# Designing a minibinder along a strand of a UPF0102 protein

An arginine on a loop marked this site on the UPF0102 protein DDZ84_06340, from unclassified Bacillota. Much of the remaining site lay along a β-strand, which ran from a pair of alanines through leucine, threonine and histidine.

Target sequence: MQAQDIGRAGEALAREYLASIGYEILECNLRLGRGEIDILACDGEALVVVEVKTRCSAAFGRPEEQLTADKLRTLHRLAARVSAANPGAPVRVDVVAVMADAASGGSLVGAALTHLRGVMV

The starting minibinder, 93 residues long: MSILDVATEVGEELAKKLNLVVIVDSNDRSGGFKGEVMIIVLDKSKNVLIRIRVKEDEDGDPVFEIYDPKSKKSYEVNSKDELIKLVISLVRR

Predicted starting complex, target first:
Amino acid sequence: MQAQDIGRAGEALAREYLASIGYEILECNLRLGRGEIDILACDGEALVVVEVKTRCSAAFGRPEEQLTADKLRTLHRLAARVSAANPGAPVRVDVVAVMADAASGGSLVGAALTHLRGVMV
Amino acid sequence: MSILDVATEVGEELAKKLNLVVIVDSNDRSGGFKGEVMIIVLDKSKNVLIRIRVKEDEDGDPVFEIYDPKSKKSYEVNSKDELIKLVISLVRR
Repeated sequence: MQAQDIGRAGEALAREYLASIGYEILECNLRLGRGEIDILACDGEALVVVEVKTRCSAAFGRPEEQLTADKLRTLHRLAARVSAANPGAPVRVDVVAVMADAASGGSLVGAALTHLRGVMV
Repeated sequence: MSILDVATEVGEELAKKLNLVVIVDSNDRSGGFKGEVMIIVLDKSKNVLIRIRVKEDEDGDPVFEIYDPKSKKSYEVNSKDELIKLVISLVRR
């Protein structure tokens, strides 16, 4: 399975997981100006900007992947735009990190999904 | 190393060794004040096989509480290696 196919599978797993815990998925790949929100969802009354990060396990070495300060600022600027468009609604940023094992043929069986709720700068 | 980092490493290792989907859920809104992380091992039909609560003891060291819904038994271990071995044995029994 090519890396782009793994990325799409990771986003699909993230959507299934979020729905299973009661989030309502509102938009996928929502463009706001020069930025893009991977998933915009509701968790009760809160609007949630969700970033999905998918990577292969160590078949090609493990990239050091942390939420950089720059990436977090970008996500929170997107969240601020969502807040401005929806006065009164709480808005937060979540991250879903999916580690797929590329050696398993690209199936997401054997995938670990880490959900970081309410990530702050 | 935070308990979220420990839980993520455990989740990745369990997913790989068991070839199952594993969820690591930072149930507190930033991995913050209550300091618990859940690890949920799913079977191939996406039903819960094992739940693991990761928390800190008084010294800030990780403690792992394992619940096995099949036997309705709970276990507690204090090391990542013991946790992984126990969960694998419960899943493969």

All structures here were predicted, and every effect on binding was inferred from scoring those models rather than from measurement.

At the start, binder Val22, Val24 and Ser26 made backbone hydrogen bonds along target Ala111, Leu113 and His115, while the binder's first helix lay alongside and reached target Arg62. A script chose mutations in the binder and applied them to the working design, the best so far. They were carried forward only if the variant was superior.

## The helix beside the arginine loop

The first variant combined T8V and G11A in the helix, where Thr8 grazed target Thr114 and Gly11 grazed target Ala112. The pair was predicted to be beneficial and entered the working design. Val8 lightly touched target Arg62, Glu64 and Thr114, while Ala11 still only brushed Ala112. Such faint contacts explained little, although replacing a flexible glycine with alanine may have steadied the helix.

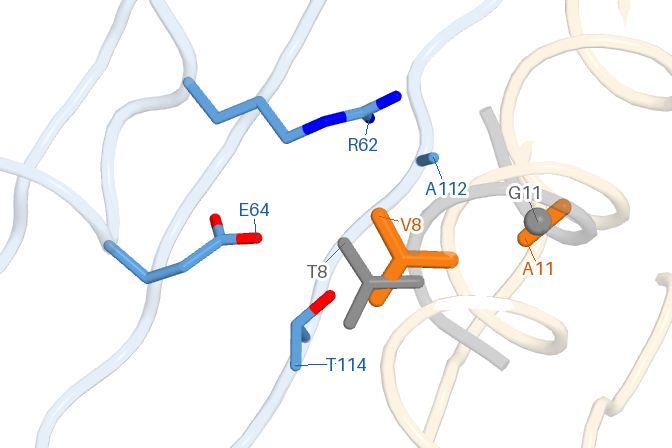
T8V and G11A, with old side chains in gray, new ones in orange, and target Arg62, Glu64, Ala112 and Thr114 in blue. These views use one predicted model apiece and draw its polar contacts as dashes; only those that persist from model to model count as bonds in the text.

Next came E9Q, E12K and I23V. In the helix, Glu9 skimmed target Arg62, while Glu12 formed a salt bridge with it and rested on target Met99 and Ala112. On the strand, Ile23 lay against target Tyr17 and Leu113. Predicted affinity fell. Val23 kept its partners, but Gln9 had no stable contact and Lys12 retained only Met99. A positive charge near Arg62 may have outweighed gains elsewhere, including a backbone hydrogen bond from binder Ser26 to target Arg117.

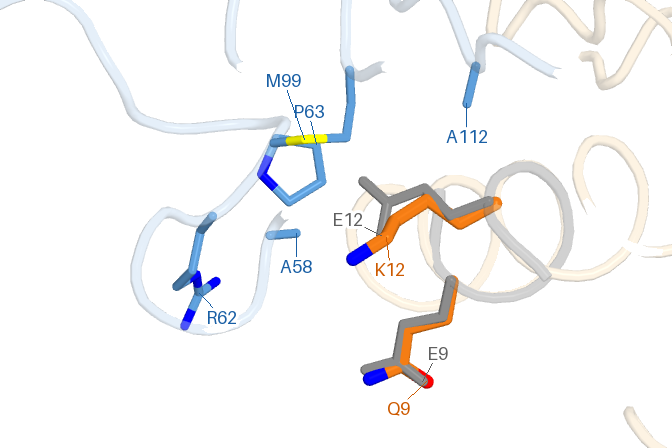
E12K and E9Q beside target Arg62, Met99 and Ala112.

## The paired strand and its neighbours

N19V, V21Y, I23F and V24W altered the strand and the loop before it. Asn19 brushed target Val109 and Gly110, Val21 met target Leu13, Ile23 met target Tyr17 and Leu113, and Val24 leaned on target Thr114 while pairing with the target backbone. The variant was far inferior by the score, and its complex could not be modelled reliably. The aromatic side chains may together have been too bulky for the strands to pair.

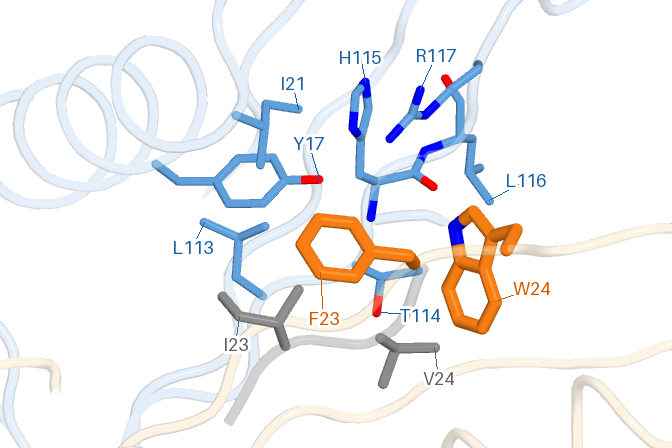
V24W and I23F laid onto the earlier design's pose, near target Tyr17, Leu113, Thr114 and His115.

Another variant carried A15V, L20I and V21I. Helix residue Ala15 sat against target Gly110 and Ala111, loop residue Leu20 grazed the same pair, and Val21 touched target Leu13. Predicted affinity fell sharply. Val15 also reached target Ala112, Ile20 gained a backbone hydrogen bond with Ala111, and Ile21 kept its partner. However, binder Glu12 lost target Ala112 and binder Lys16 lost target Asp101, suggesting that extra bulk at position 15 displaced the helix.

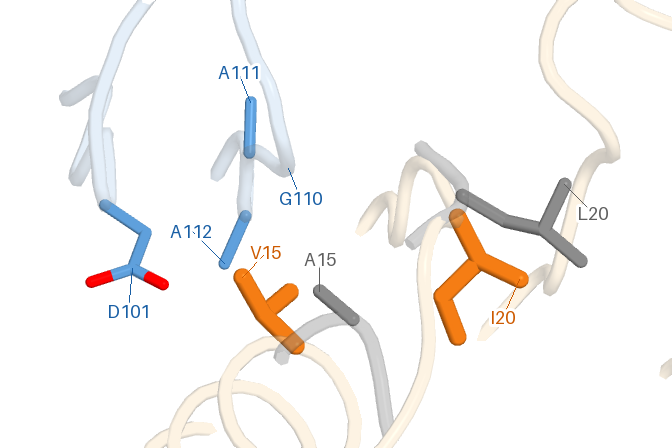
A15V and L20I with target Asp101, Gly110, Ala111 and Ala112.

E12R replaced the salt-bridge partner of target Arg62. With it came N19Y and S26D, in loops at either end of the strand, where Asn19 skimmed target Val109 and Gly110 and Ser26 now only brushed target His115 and Leu116. The set was predicted to be deleterious. Tyr19 settled on Val109, Asp26 made a backbone hydrogen bond with His115, and Arg12 formed a salt bridge with target Glu64. Yet Arg12 also lay close to Arg62, and repulsion may have cancelled those gains.

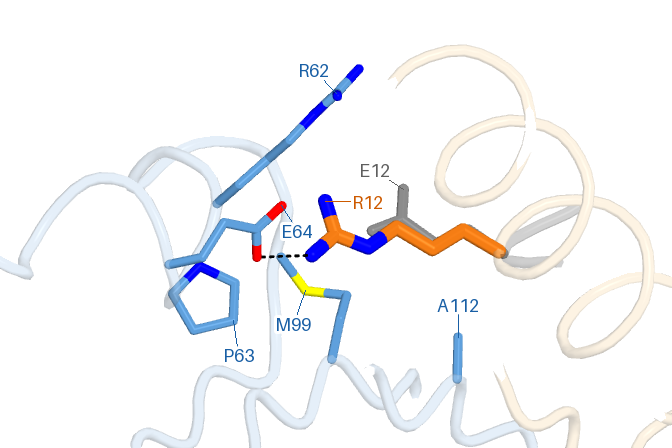
E12R among target Arg62, Glu64, Met99 and Ala112.

K16A, I23M and D25N changed the helix lysine touching target Asp101, the strand isoleucine against target Tyr17 and Leu113, and the strand aspartate salt-bridged to target Arg117. They were predicted to be strongly deleterious, and no reliable binding arrangement emerged. Neutralizing Asp25 plausibly mattered, but its effect could not be separated from the others.

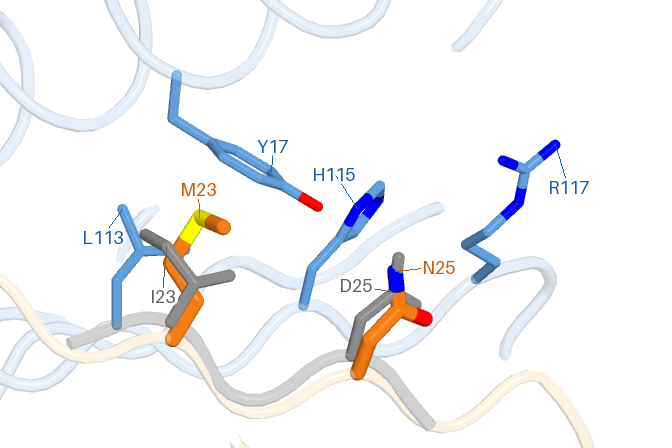
D25N and I23M near target Tyr17, Leu113, His115 and Arg117.

A15P and N19S fell on either side of the helix's end, where Ala15 rested on target Gly110 and Ala111 and Asn19 grazed target Val109 and Gly110. Predicted affinity fell steeply, leaving the binder's placement uncertain. Proline lacks the amide hydrogen needed for helical hydrogen bonding, so it may have distorted this surface.

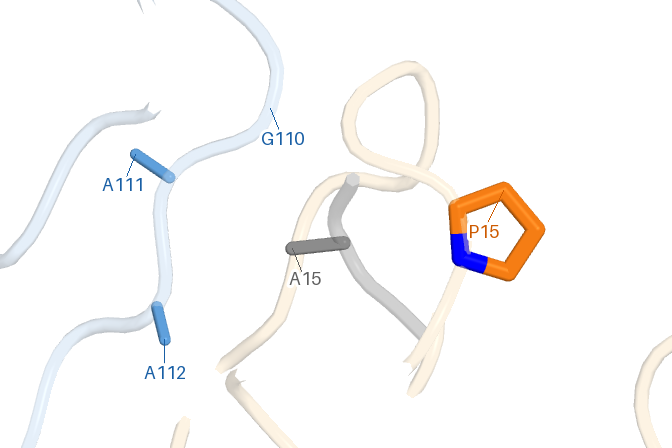
A15P laid onto the earlier design's pose, beside target Gly110, Ala111 and Ala112.

## The helix face and the surrounding contacts

V8W and A11K revisited the helix, where Val8 lightly touched target Arg62, Glu64 and Thr114, and Ala11 brushed target Ala112. This variant was much inferior by the score and gave no dependable complex. Light contact need not mean spare room, and tryptophan or lysine may have crowded the gap between helix and target.

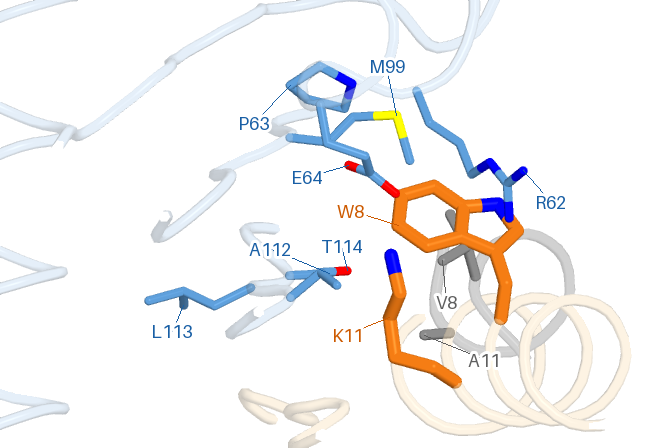
V8W and A11K with target Arg62, Glu64, Ala112 and Thr114.

E12Q was combined with the loop mutations K34G, K46G and R93Q. Glu12 formed a salt bridge with target Arg62, as did Lys46 with target Glu16, whereas Lys34 and Arg93 had no lasting target contact. The combination was predicted to be strongly deleterious. Both bridges disappeared, and Gln12 kept target Met99 but lost Ala112. These losses may have added up, and the glycines may also have loosened the binder.

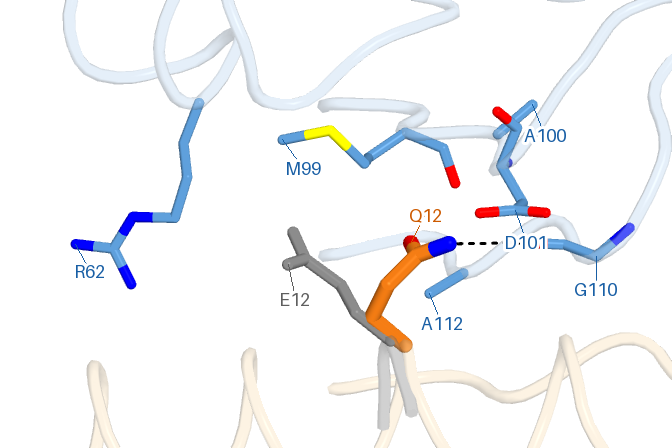
E12Q near target Arg62, Met99 and Ala112.

E12D shortened the side chain touching target Arg62, Met99 and Ala112, while A15I enlarged the one against target Gly110 and Ala111. Predicted affinity fell greatly, and the binder could not be placed with confidence. As with valine, a branched residue at position 15 may have fitted poorly against the target backbone, though the shorter acid could also have contributed.

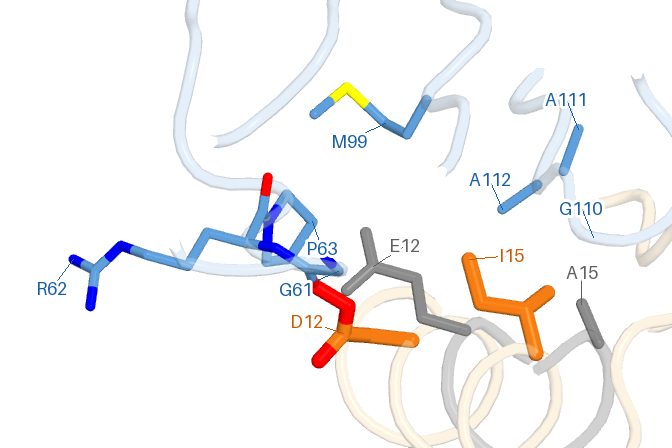
A15I and E12D with target Arg62, Met99, Gly110 and Ala111.

L20E, V22A and K46R followed. Leu20 skimmed target Gly110 and Ala111, Val22 paired through its backbone with target Ala111 and Leu113, and Lys46 bridged to target Glu16. The variant was inferior by the score. Ala22 kept the pairing, Arg46 kept the salt bridge, and Glu20 added a backbone hydrogen bond with Ala111, so the contacts did not explain the result. Removing hydrophobic bulk may have weakened the binder's own packing.

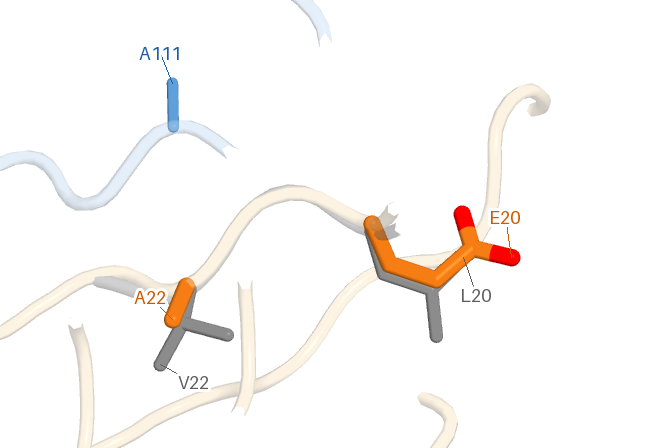
V22A and L20E beside target Ala111.

V22H and V24N replaced the strand valines paired with target Ala111, Leu113 and His115, and K46S replaced the partner of target Glu16. Together they were predicted to be highly deleterious, with no trustworthy model of the complex. Valine favors strand geometry more than histidine or asparagine does, which may have mattered alongside the loss of the lysine's charge.

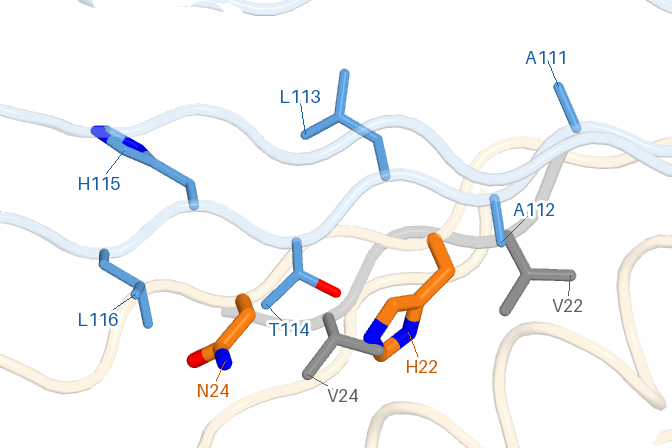
V24N and V22H along target Ala111, Leu113, Thr114 and His115.

V8Y, K16M and D25N altered a light helix contact with target Arg62, Glu64 and Thr114, the contact with target Asp101, and the salt bridge to target Arg117. The variant was far inferior by the score, and its binding geometry was unresolved. An aromatic residue at position 8 and a neutral one at 25 had each appeared in a poor variant before, so crowding and lost charge pairing both remained plausible.

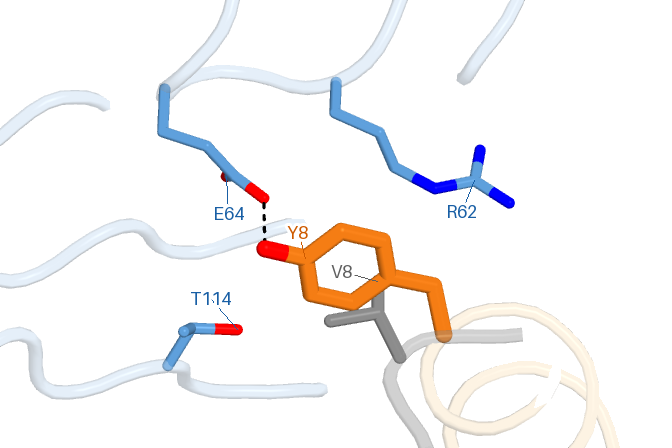
V8Y near target Arg62, Glu64 and Thr114.

A11K, N19Q and L20F all involved glancing contacts: Ala11 with target Ala112, Asn19 with target Val109 and Gly110, and Leu20 with target Gly110 and Ala111. Predicted affinity fell sharply, and no convincing complex was found. The recurrence of Lys11 suggested that a long, charged side chain suited this spot poorly, although it was never tested alone.

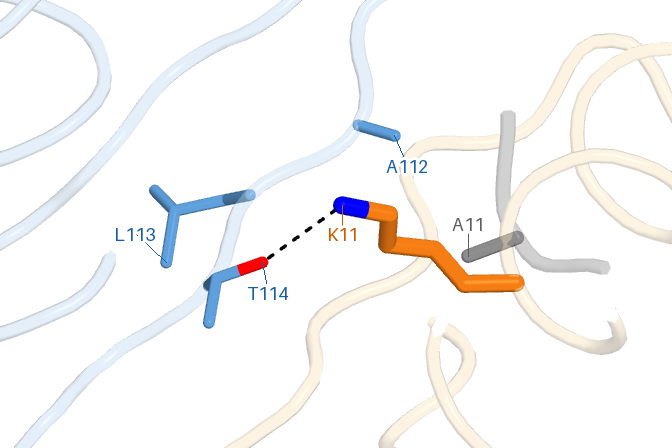
A11K beside target Ala112, Leu113 and Thr114.

## The loop after the strand

S26D, D28G and R29E lay just beyond the paired strand. Ser26 brushed target His115 and Leu116, while Asp28 and Arg29 had no consistent target contact. The mutations were predicted to be beneficial and joined the working design. Asp26 made a backbone hydrogen bond with His115, rested on Leu116 and hydrogen-bonded to the backbone of target Arg117. Gly28 grazed Arg117, and Glu29 found no steady partner. Firmer anchoring at the strand's end probably helped, even as binder Glu12 lost its salt bridge with target Arg62.

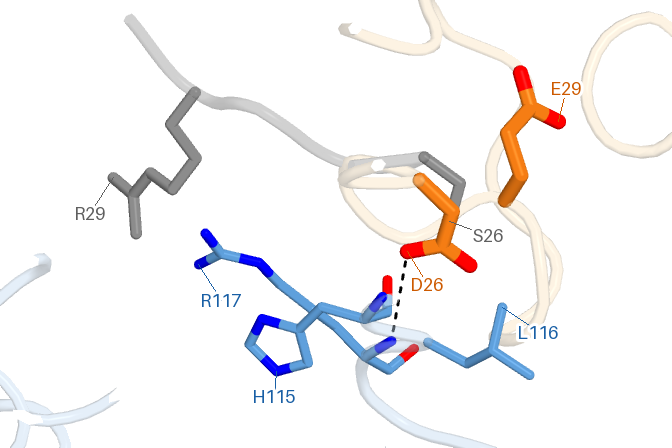
S26D and R29E with target His115, Leu116 and Arg117.

E12I and N19R were then combined with N27G and E29N. Glu12 now rested on target Met99 and Ala112, Asn19 grazed target Val109 and Gly110, and loop residues Asn27 and Glu29 lacked stable target contacts. Predicted affinity rose, and the variant became the working design. Ile12 lay against target Arg62, Met99 and Ala112, Arg19 leaned on Val109, and positions 27 and 29 stayed unengaged.

Elsewhere, binder Asp5 formed a salt bridge with Arg62, binder Val8 closed against that arginine, and binder Leu20 paired with the backbone of target Ala111, though binder Leu4 lost target Leu116. Isoleucine may have suited the nonpolar patch around Met99 while Asp5 answered the arginine's charge, but no mutation could be credited alone.

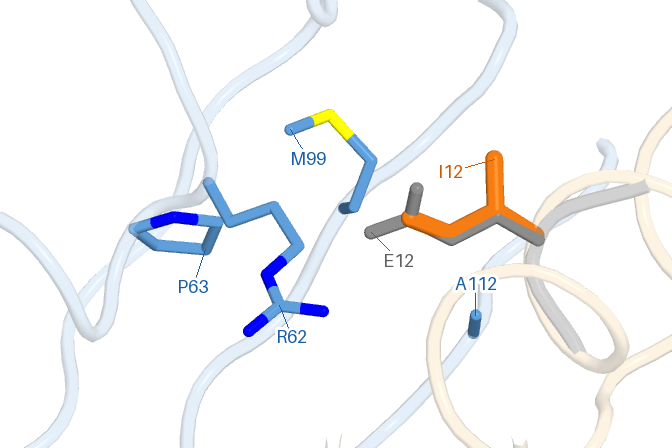
E12I among target Arg62, Pro63, Met99 and Ala112.

## The interface as a whole

That variant was the best overall, far superior to the start by the score, and its interface was predicted with confidence. It carried T8V, G11A, E12I, N19R, S26D, N27G, D28G and R29N.

Final sequence: MSILDVAVEVAIELAKKLRLVVIVDDGGNSGGFKGEVMIIVLDKSKNVLIRIRVKEDEDGDPVFEIYDPKSKKSYEVNSKDELIKLVISLVRR

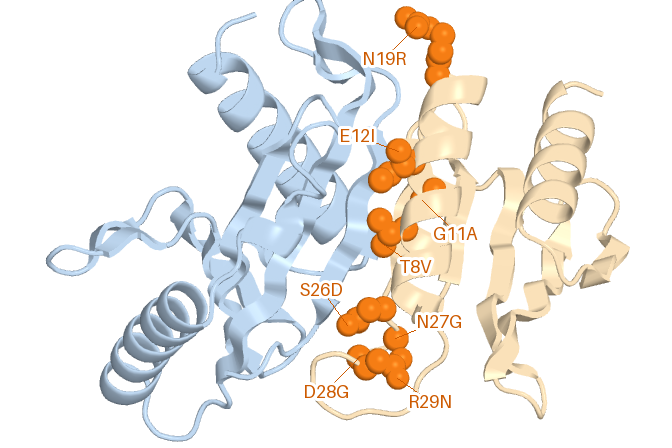
The whole final complex, with the target in pale blue, the binder in pale orange, and side chains that differ from the start as orange spheres.

Because mutations always came in groups, the preferences at single positions remained inferences. The predictions favored a binder that paired along the target strand from Ala111 to Arg117, through the backbones of binder Leu20, Val22, Val24, Asp26 and Gly31. They favored retaining strand-forming valines at 22 and 24, with hydrophobic Ile23 against target Tyr17 and Leu113. On the helix, they favored alanines at 11 and 15 and aliphatic side chains at 8 and 12. Around this core, binder Asp5, Asp25 and Lys46 supplied charges opposite to target Arg62, Arg117 and Glu16, respectively.

The predictions disfavored combinations that put aromatics at binder position 8 or along the strand, lysine at 11, a positive charge at 12, or proline or a branched residue at 15, as well as those that removed the charge at 25 or 46. Overall, they favored a well-paired strand beside a compact, largely nonpolar helix face, with complementary charges at the edges.